# Varying a minibinder against ribosomal protein S7

The target is ribosomal protein S7 from Malawimonas.

Target sequence: MKLLKQEYKDPLFKDPIISKLINVLMKKGNKSKIEKIVYKSLELIKKNTKKTPLTIIKKAISNIKPSVELKSIKIAAKSYQIPFEISLKRQQNLAIRWLVESVNNRSEKELTNRLYLEILNAYQQKGNAFKKKDDIHHKAESNRSFIHYRW

Starting binder: DEDFRMSRYAFAIVLSLIYREQRDLQEAAKKKKKGGGKKKKEIKKLLKQFRKAAKKFLKVFDDNDGDDNDEELIELLDEMIDILDKIEALV

Co-folded model of the target and the binder:
């Protein structure tokens, strides 16, 4: 009963990004508990940024989205990591997954604070989730040196 | 699935790596001096096939302003990789 009232009154959970974030966070947990944690994190975001929390989260996700993914290709018994372009849907799903992974690896004791801080870091183009995207893009850029080879 | 697509950038990287590995394999084959006449003959045959595939790839790649020939380009890269794998097994 309470969950039905919560879903109906909270249009933020109809947003695909928020819905996916909750689903990834809750894995084996209680959905109601995770929803409360997300709401508390959003309230902290609004209090400290004075901006709409959904806008902050969407920008944070956009900053984490990779445009490429590295796949291994084997040539003559050697393996190379080649950047392949990925769909917009996969970009968003990877970003949300990396955000949650980074949240779970943070040292702060309360999940509310871990989620809040990681979202703000990603919004500011820093933090572990952003660094993971940045590392992949740097690896992809380093492959550019091979293109100057004249065959 | 549709999650992965090759850009012209990715095609260029893979081709460059293929040529680099072909050069390294040819150098390794020269240094060995050992090997039966059958292996040397087969490597020479495979190198001829490689050069033919590479020439076709470059023609298709240079003429391609859009995505129309991506499937043919991928097939030619796979062919060149398969040839290099065969050469590597003989070296």
């Amino acid at each position: 009963m309470k969950l039905l009232k919560q879903e109906y009154k909270d249009p933020l959970f109809k947003d695909p990004i928020i819905s996916k974030l909750i689903n990834v966070l809750m894995k084996k947990g209680n959905k109601s508990k995770i929803e409360k944690i997300v709401y508390k994190s959003l309230e902290l975001i609004k209090k400290n940024t004075k901006k709409t929390p959904l806008t902050i989260i969407k920008k944070a996700i956009s900053n984490i989205k990779p445009s490429v993914e590295l796949k291994s290709i084997k040539i003559a018994a050697k393996s190379y990591q080649i950047p392949f372009e990925i769909s917009l849907k996969r970009q968003q799903n990877l970003a949300i997954r990396w955000l949650v992974e980074s949240v779970n690896n943070r040292s702060e004791k309360e999940l509310t604070n871990r989620l809040y801080l990681e979202i703000l870091n990603a919004y500011q183009q820093k933090g572990n989730a952003f660094k993971k995207k940045d590392d992949i893009h740097h690896k992809a850029e380093s492959n550019r040196s091979f293109i100057h080879y004249r065959w | 699935d549709e999650d992965f697509r090759m850009s012209r950038y990715a095609f260029a990287i893979v081709l460059s790596l293929i040529y680099r590995e072909q050069r390294d394999l040819q150098e390794a084959a020269k240094k060995k001096k050992k090997g039966g006449g059958k292996k040397k003959k087969e490597i020479k045959k495979l190198l001829k096939q490689f050069r033919k595939a590479a020439k076709k790839f470059l023609k298709v790649f240079d003429d391609n302003d859009g995505d129309d020939n991506d499937e043919e380009l991928i097939e030619l890269l796979d062919e060149m990789i398969d040839i290099l794998d065969k050469i590597e097994a003989l070296v």

All structures and outcomes here are computer predictions, not measurements, and real binding may differ.

## Variant 1

Q: The starting binder, our working design, receives glutamate in place of Asp3, methionine in place of Phe4 and lysine in place of Glu21. Loop residues Asp3 and Phe4 meet the target's Ser87 and Phe84 respectively; Glu21, in helix 1, pairs with target Lys78. What is the verdict?

A: Highly detrimental, as predicted, with no reliable bound arrangement. Methionine lacks a ring to set against Phe84, and lysine may repel Lys78.

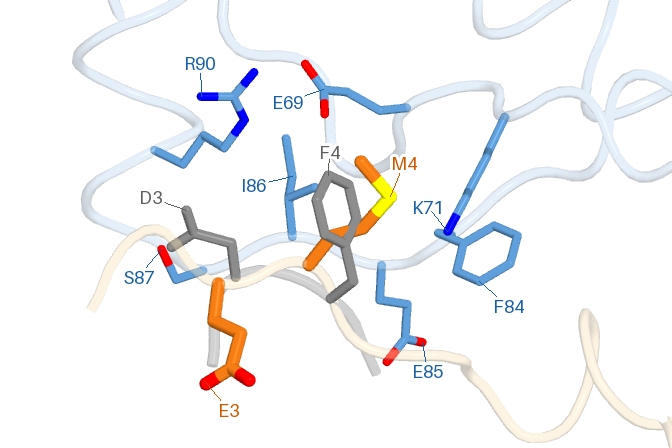
Methionine in place of Phe4 and glutamate in place of Asp3 near target Phe84, Ser87 and Arg90, with old side chains gray, new ones orange and target residues blue. Only one of the repeated predictions is pictured each time, with dashes for its possible hydrogen bonds; the description keeps to bonds found in a majority of the models.

## Variant 2

Q: Take tyrosine in place of Ile13, tryptophan in place of Tyr19 and glutamine in place of Ile81. The originals touch target Pro83, Tyr149 and Ile75, respectively. Is binding strength sacrificed?

A: Yes, predicted strength falls sharply, and the binder's placement becomes uncertain. Tyrosine may crowd the space beside Pro83, though any of the three could be responsible.

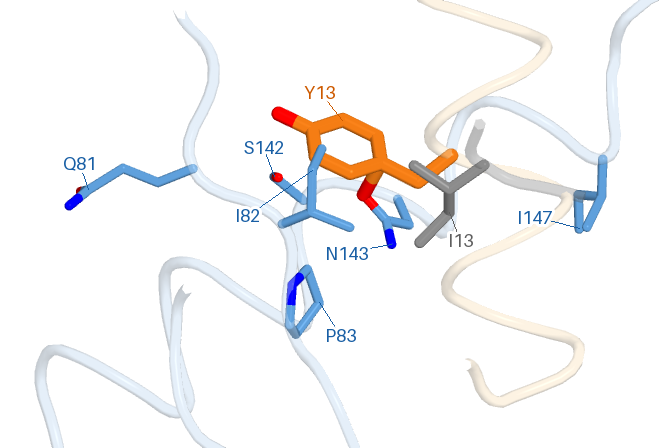
Tyrosine in place of Ile13, by target Pro83, Asn143 and Ile147.

## Variant 3

Q: Try alanine in place of Glu2, aspartate in place of Glu21 and glutamate in place of Asp85. Glu2 grazes target Ser87, Glu21 bonds to target Lys78 and Tyr80, and Asp85 hydrogen-bonds to target Ala76's backbone. Would this bind less well?

A: Yes, far less well in the model, which finds no dependable complex. Both acid swaps keep their charge, so altered geometry may matter.

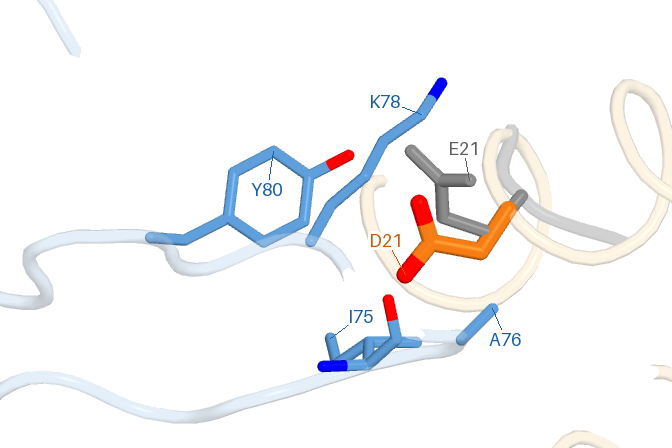
Aspartate in place of Glu21, overlaid on the working design's pose near target Lys78 and Tyr80.

## Variant 4

Q: Consider arginine in place of Tyr9, histidine in place of Ala10 and threonine in place of Ile81. Tyr9 hydrogen-bonds to the target backbone at Ala140 and Arg144, Ala10 skims target Pro83, and Ile81 touches target Ile75. Does the binder hold on as well?

A: Yes, about as well by prediction, but the working design stands. Arg9 moves to target Trp151, His10 hydrogen-bonds to Pro83's backbone, and Thr81 still meets Ile75. These new contacts may offset Tyr9's lost bonds and binder Ile13's reduced packing.

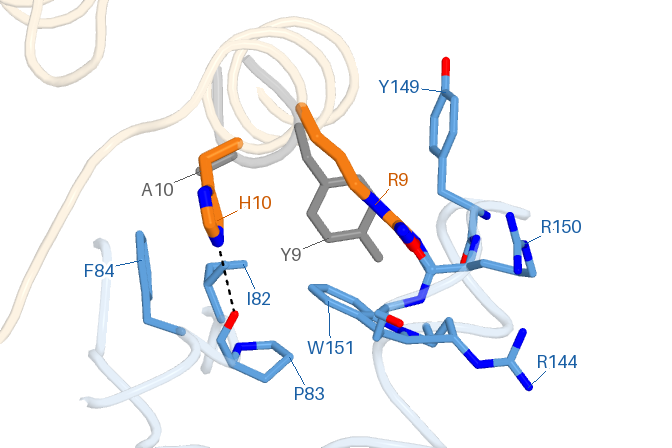
Arginine in place of Tyr9 and histidine in place of Ala10 near target Pro83, Phe84 and Trp151, with the old binder overlaid on the new pose.

## Variant 5

Q: Use lysine in place of Met6, aspartate in place of Glu21 and alanine in place of Leu84. Met6 rests against target Phe84, Glu21 pairs with target Lys78, and Leu84 brushes target Ile75. Are these worth keeping?

A: No, computed binding declines steeply, leaving no trustworthy pose. Losing two hydrophobic side chains could loosen both the interface and the fold.

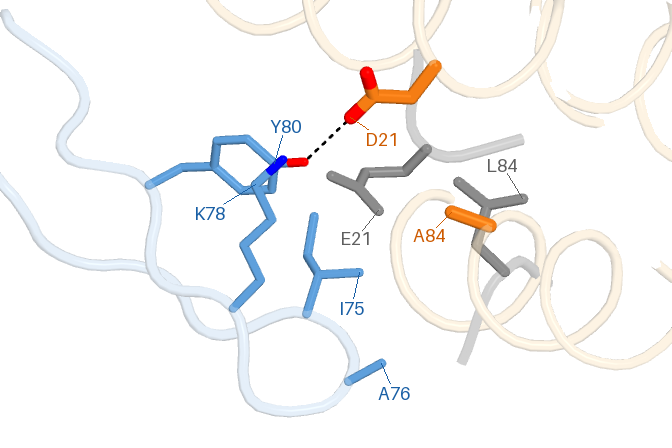
Aspartate in place of Glu21 and alanine in place of Leu84, near target Ile75, Lys78 and Tyr80.

## Variant 6

Q: Take histidine in place of Arg5, and phenylalanine in place of both Leu17 and Glu21. Arg5 pairs its backbone with target Glu85's, while the other two flank target Tyr80. What is the verdict?

A: Strongly detrimental in the prediction, with docking unresolved. Two rings a helical turn apart may crowd Tyr80, and neither can hydrogen-bond to it.

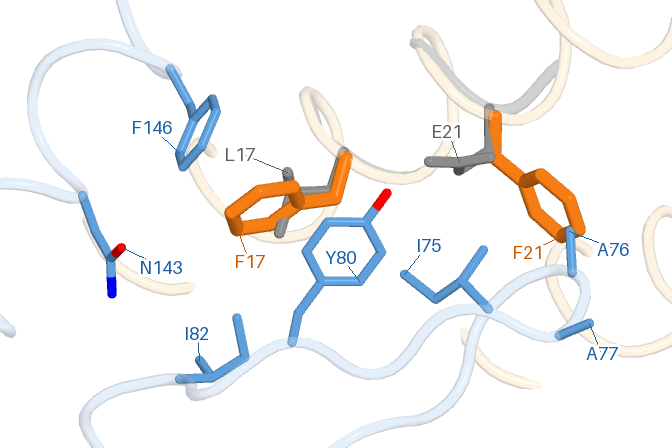
Phenylalanine in place of Leu17 and Glu21, overlaid on the working design's pose near target Ile75, Tyr80 and Phe146.

## Variant 7

Q: Try valine in place of Asp3, tryptophan in place of Leu84 and methionine in place of Glu88. Asp3 hydrogen-bonds to target Ser87, while the helix 3 pair lie near target Ile75 and Ala76. Does this cost binding strength?

A: Yes, a large loss is expected, and no convincing complex emerges. Valine probably suits the polar site poorly, and tryptophan adds considerable bulk.

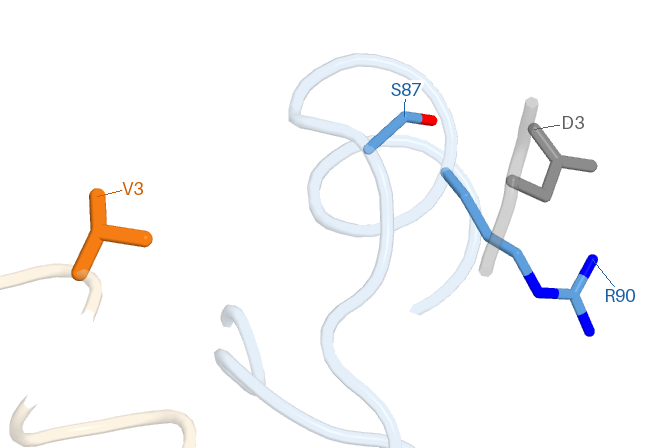
Valine in place of Asp3, overlaid on the working design's pose beside target Ser87 and Arg90.

## Variant 8

Q: Consider isoleucine in place of Asp3, alanine in place of Met6 and glutamate in place of Leu25. The originals meet target Ser87, Phe84 and, faintly, Ala76. Would this bind less well than the working design?

A: Yes, much less well by prediction, with its position in doubt. Again position 3 turns hydrophobic, and alanine probably leaves Phe84 less covered.

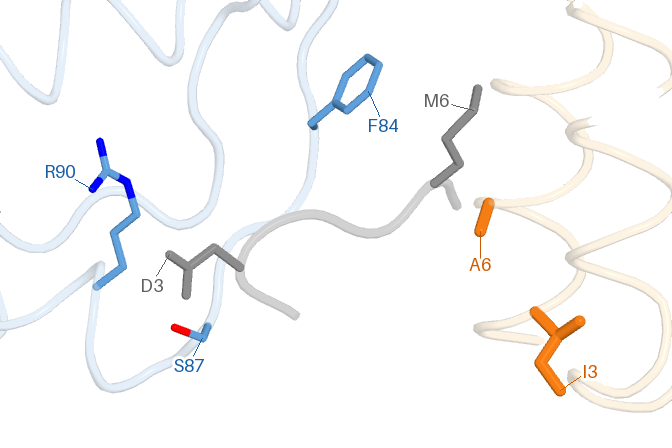
Isoleucine in place of Asp3 and alanine in place of Met6, overlaid on the working design's pose near target Phe84, Ser87 and Arg90.

## Variant 9

Q: Use arginine in place of Tyr9, glutamate in place of Leu17 and tyrosine in place of Leu58. Tyr9 lies along target Arg144, Leu17 against target Tyr80 and Phe146, and helix 2's Leu58 against target Trp151. Does it hold on as well?

A: No, the modelled hold is far weaker and the pose unreliable. Variant 4 tolerated Arg9, so suspicion falls on the others, especially a charge placed among aromatic rings.

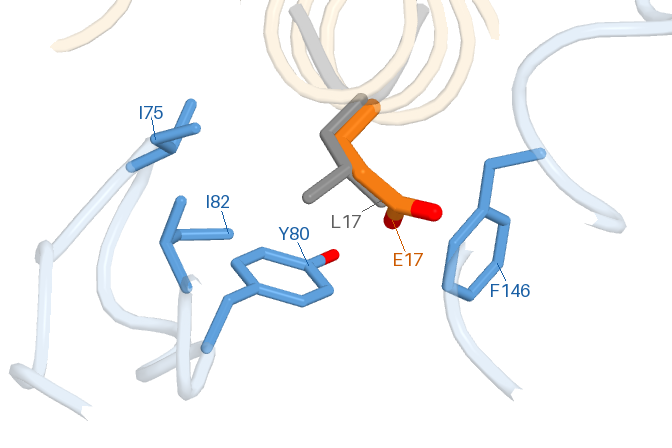
Glutamate in place of Leu17, overlaid on the working design's pose near target Tyr80 and Phe146.

## Variant 10

Q: Take glutamate in place of Leu15, phenylalanine in place of Leu17 and isoleucine in place of Leu25. Leu17 contacts target Tyr80 and Phe146; Leu15 and Leu25 just reach target Trp151 and Ala76, respectively. Would these be worth adopting?

A: No, predicted binding drops greatly, without a settled placement. Position 17 may need leucine's shape, although the charge at 15 could also hurt.

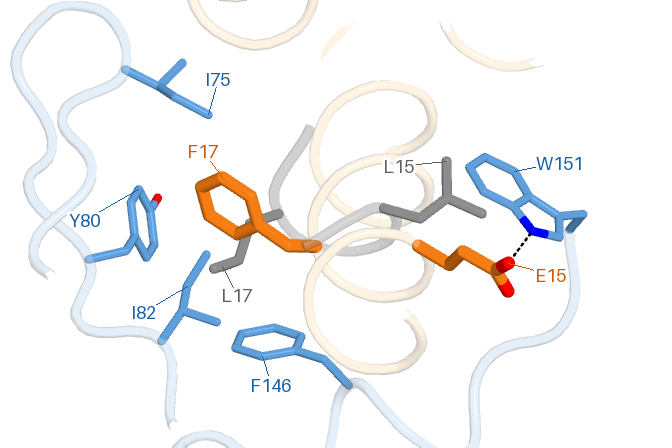
Phenylalanine in place of Leu17 and glutamate in place of Leu15, near target Tyr80, Phe146 and Trp151.

## Variant 11

Q: Try arginine in place of Phe4, tyrosine in place of Asp24 and tryptophan in place of Leu58. Phe4 touches target Glu69, Phe84 and Ile86, Asp24 forms a salt bridge with target Lys78, and Leu58 meets target Trp151. What is the verdict?

A: Very detrimental in the model, which cannot place the binder with confidence. Position 4 may need a ring, and tryptophan may be oversized at 58.

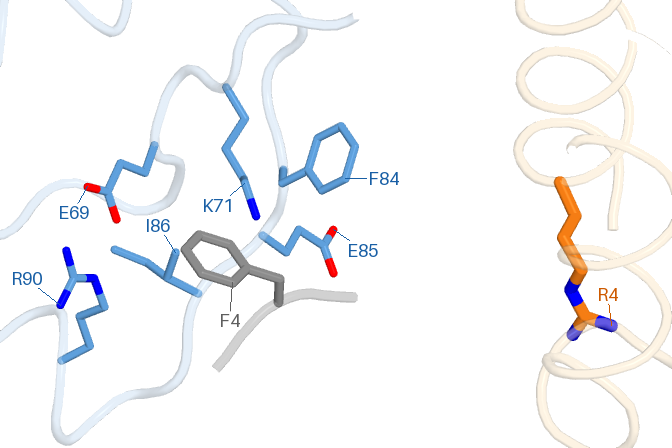
Arginine in place of Phe4, overlaid on the working design's pose near target Glu69, Phe84 and Ile86.

## Variant 12

Q: Consider tyrosine in place of Ser7, valine in place of Ala12 and phenylalanine in place of Glu21. Ser7 grazes target Glu85, Ala12 touches target Ile147, and Glu21 hydrogen-bonds to target Tyr80. Is strength sacrificed?

A: Yes, heavily, by prediction, and the binding mode is unclear. All three add bulk, and phenylalanine forfeits the Tyr80 bond; either could explain it.

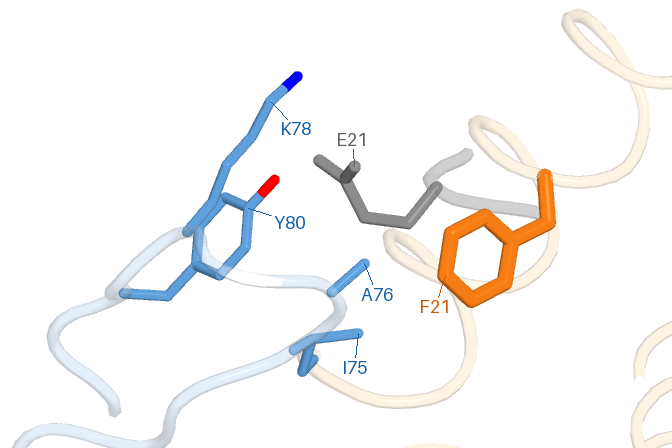
Phenylalanine in place of Glu21, overlaid on the working design's pose near target Lys78 and Tyr80.

## Variant 13

Q: Use histidine in place of Phe4, aspartate in place of Ser16 and isoleucine in place of Leu58. Phe4 lies against target Glu69, Phe84 and Ile86, Ser16 hydrogen-bonds to target Phe146's backbone, and Leu58 touches target Trp151. Would this bind less well?

A: No, it is predicted to bind better and becomes the working design. His4 retains the Phe84 and Ile86 contacts, hydrogen-bonds to Glu69 and reaches target Lys71 and Arg90. Asp16 hydrogen-bonds to Trp151, which Ile58 still touches. A polar ring plausibly suits position 4's mixed surroundings, but the three replacements share the credit.

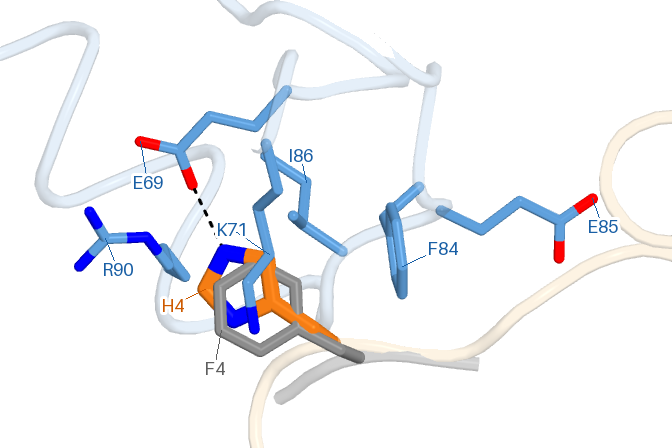
Histidine in place of Phe4, among target Glu69, Lys71, Phe84, Ile86 and Arg90.

## Variant 14

Q: Take glutamate in place of Asp3, asparagine in place of Asp16 and leucine in place of Glu88. Asp3 bonds to target Ser87 and Asp16 to target Trp151, while Glu88 skims target Ala76. Does the binder hold on as well?

A: Yes, about equally in the model, so the working design stays. Glu3 keeps only the backbone bond to Ser87 but forms a salt bridge with target Arg90. Asn16 trades Trp151 for target Tyr149's backbone, and Leu88 rests on Ala76. These exchanges seem to balance.

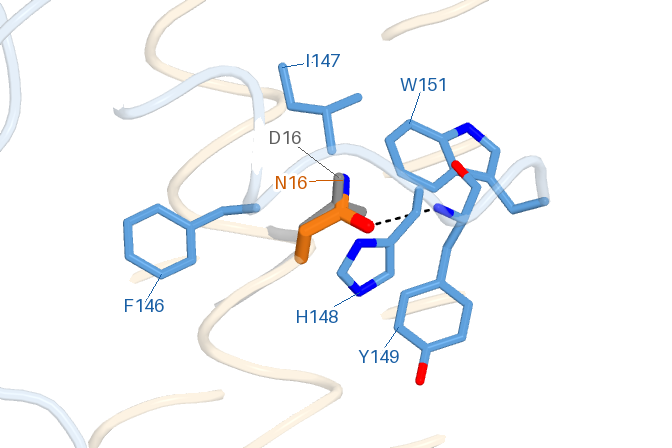
Asparagine in place of Asp16, near target Phe146, Ile147, Tyr149 and Trp151.

## Variant 15

Q: Try leucine in place of Ile13, asparagine in place of Glu21 and arginine in place of Asp24. Ile13 contacts target Pro83, Asn143 and Ile147. Both acids pair with target Lys78, and Glu21 also bonds to target Tyr80. Are these worth keeping?

A: Yes, predicted binding improves, and all three are carried forward. Leu13 additionally reaches target Ile82, Asn21 preserves the Tyr80 hydrogen bond, and Arg24 bonds to target Ala76's backbone. Better packing and hydrogen bonding may outweigh the lost salt bridges, Arg24's like charge beside Lys78, and binder Asp16's lost contacts.

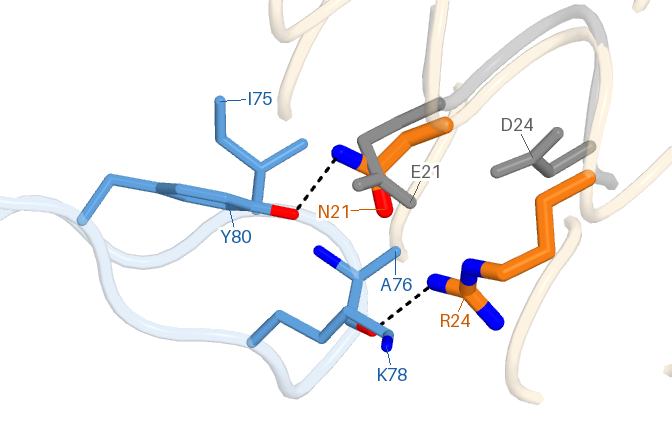
Asparagine in place of Glu21 and arginine in place of Asp24, near target Ala76, Lys78 and Tyr80.

## What the target favors

The best design is variant 15, which includes variant 13's replacements. It is predicted to bind far better than the start, with a confidently modelled interface.

Final binder: DEDHRMSRYAFALVLDLIYRNQRRLQEAAKKKKKGGGKKKKEIKKLLKQFRKAAKKFIKVFDDNDGDDNDEELIELLDEMIDILDKIEALV

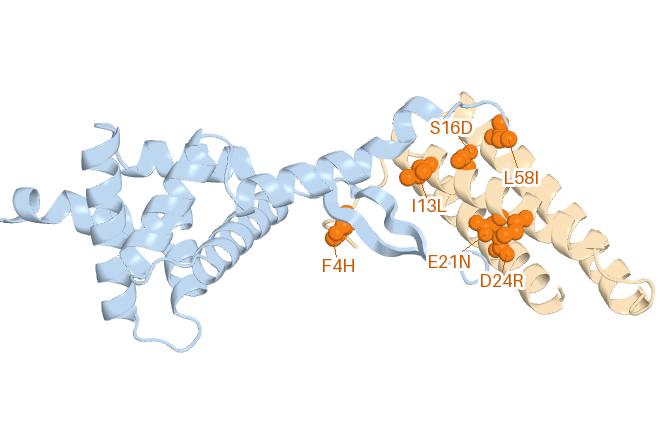
The final complex, with the target pale blue, the binder pale orange and side chains differing from the start as orange spheres.

Replacements always came in threes, so preferences at single positions are inferences. In the binder's opening loop, the predictions favor backbone pairing with target Glu85 and Ser87, an acid at position 3, a polar ring at 4 and methionine at 6 against target Phe84.

Along helix 1, they favor leucine at 13 and 17, facing the target's Tyr80–Pro83 stretch, and a hydrogen-bonding partner for Tyr80 at 21. Tyr9 bonds to the target backbone, though it appears replaceable. Arginine at 24 can reach target Ala76's backbone, and salt bridges to target Lys78 seem dispensable. Beside target Trp151, position 58 suits a medium aliphatic side chain.

The predictions disfavor combinations containing hydrophobic residues at 3, flexible chains at 4, aromatics at 13, 17, 21 or 58, glutamate at 17, or lysine or aspartate at 21.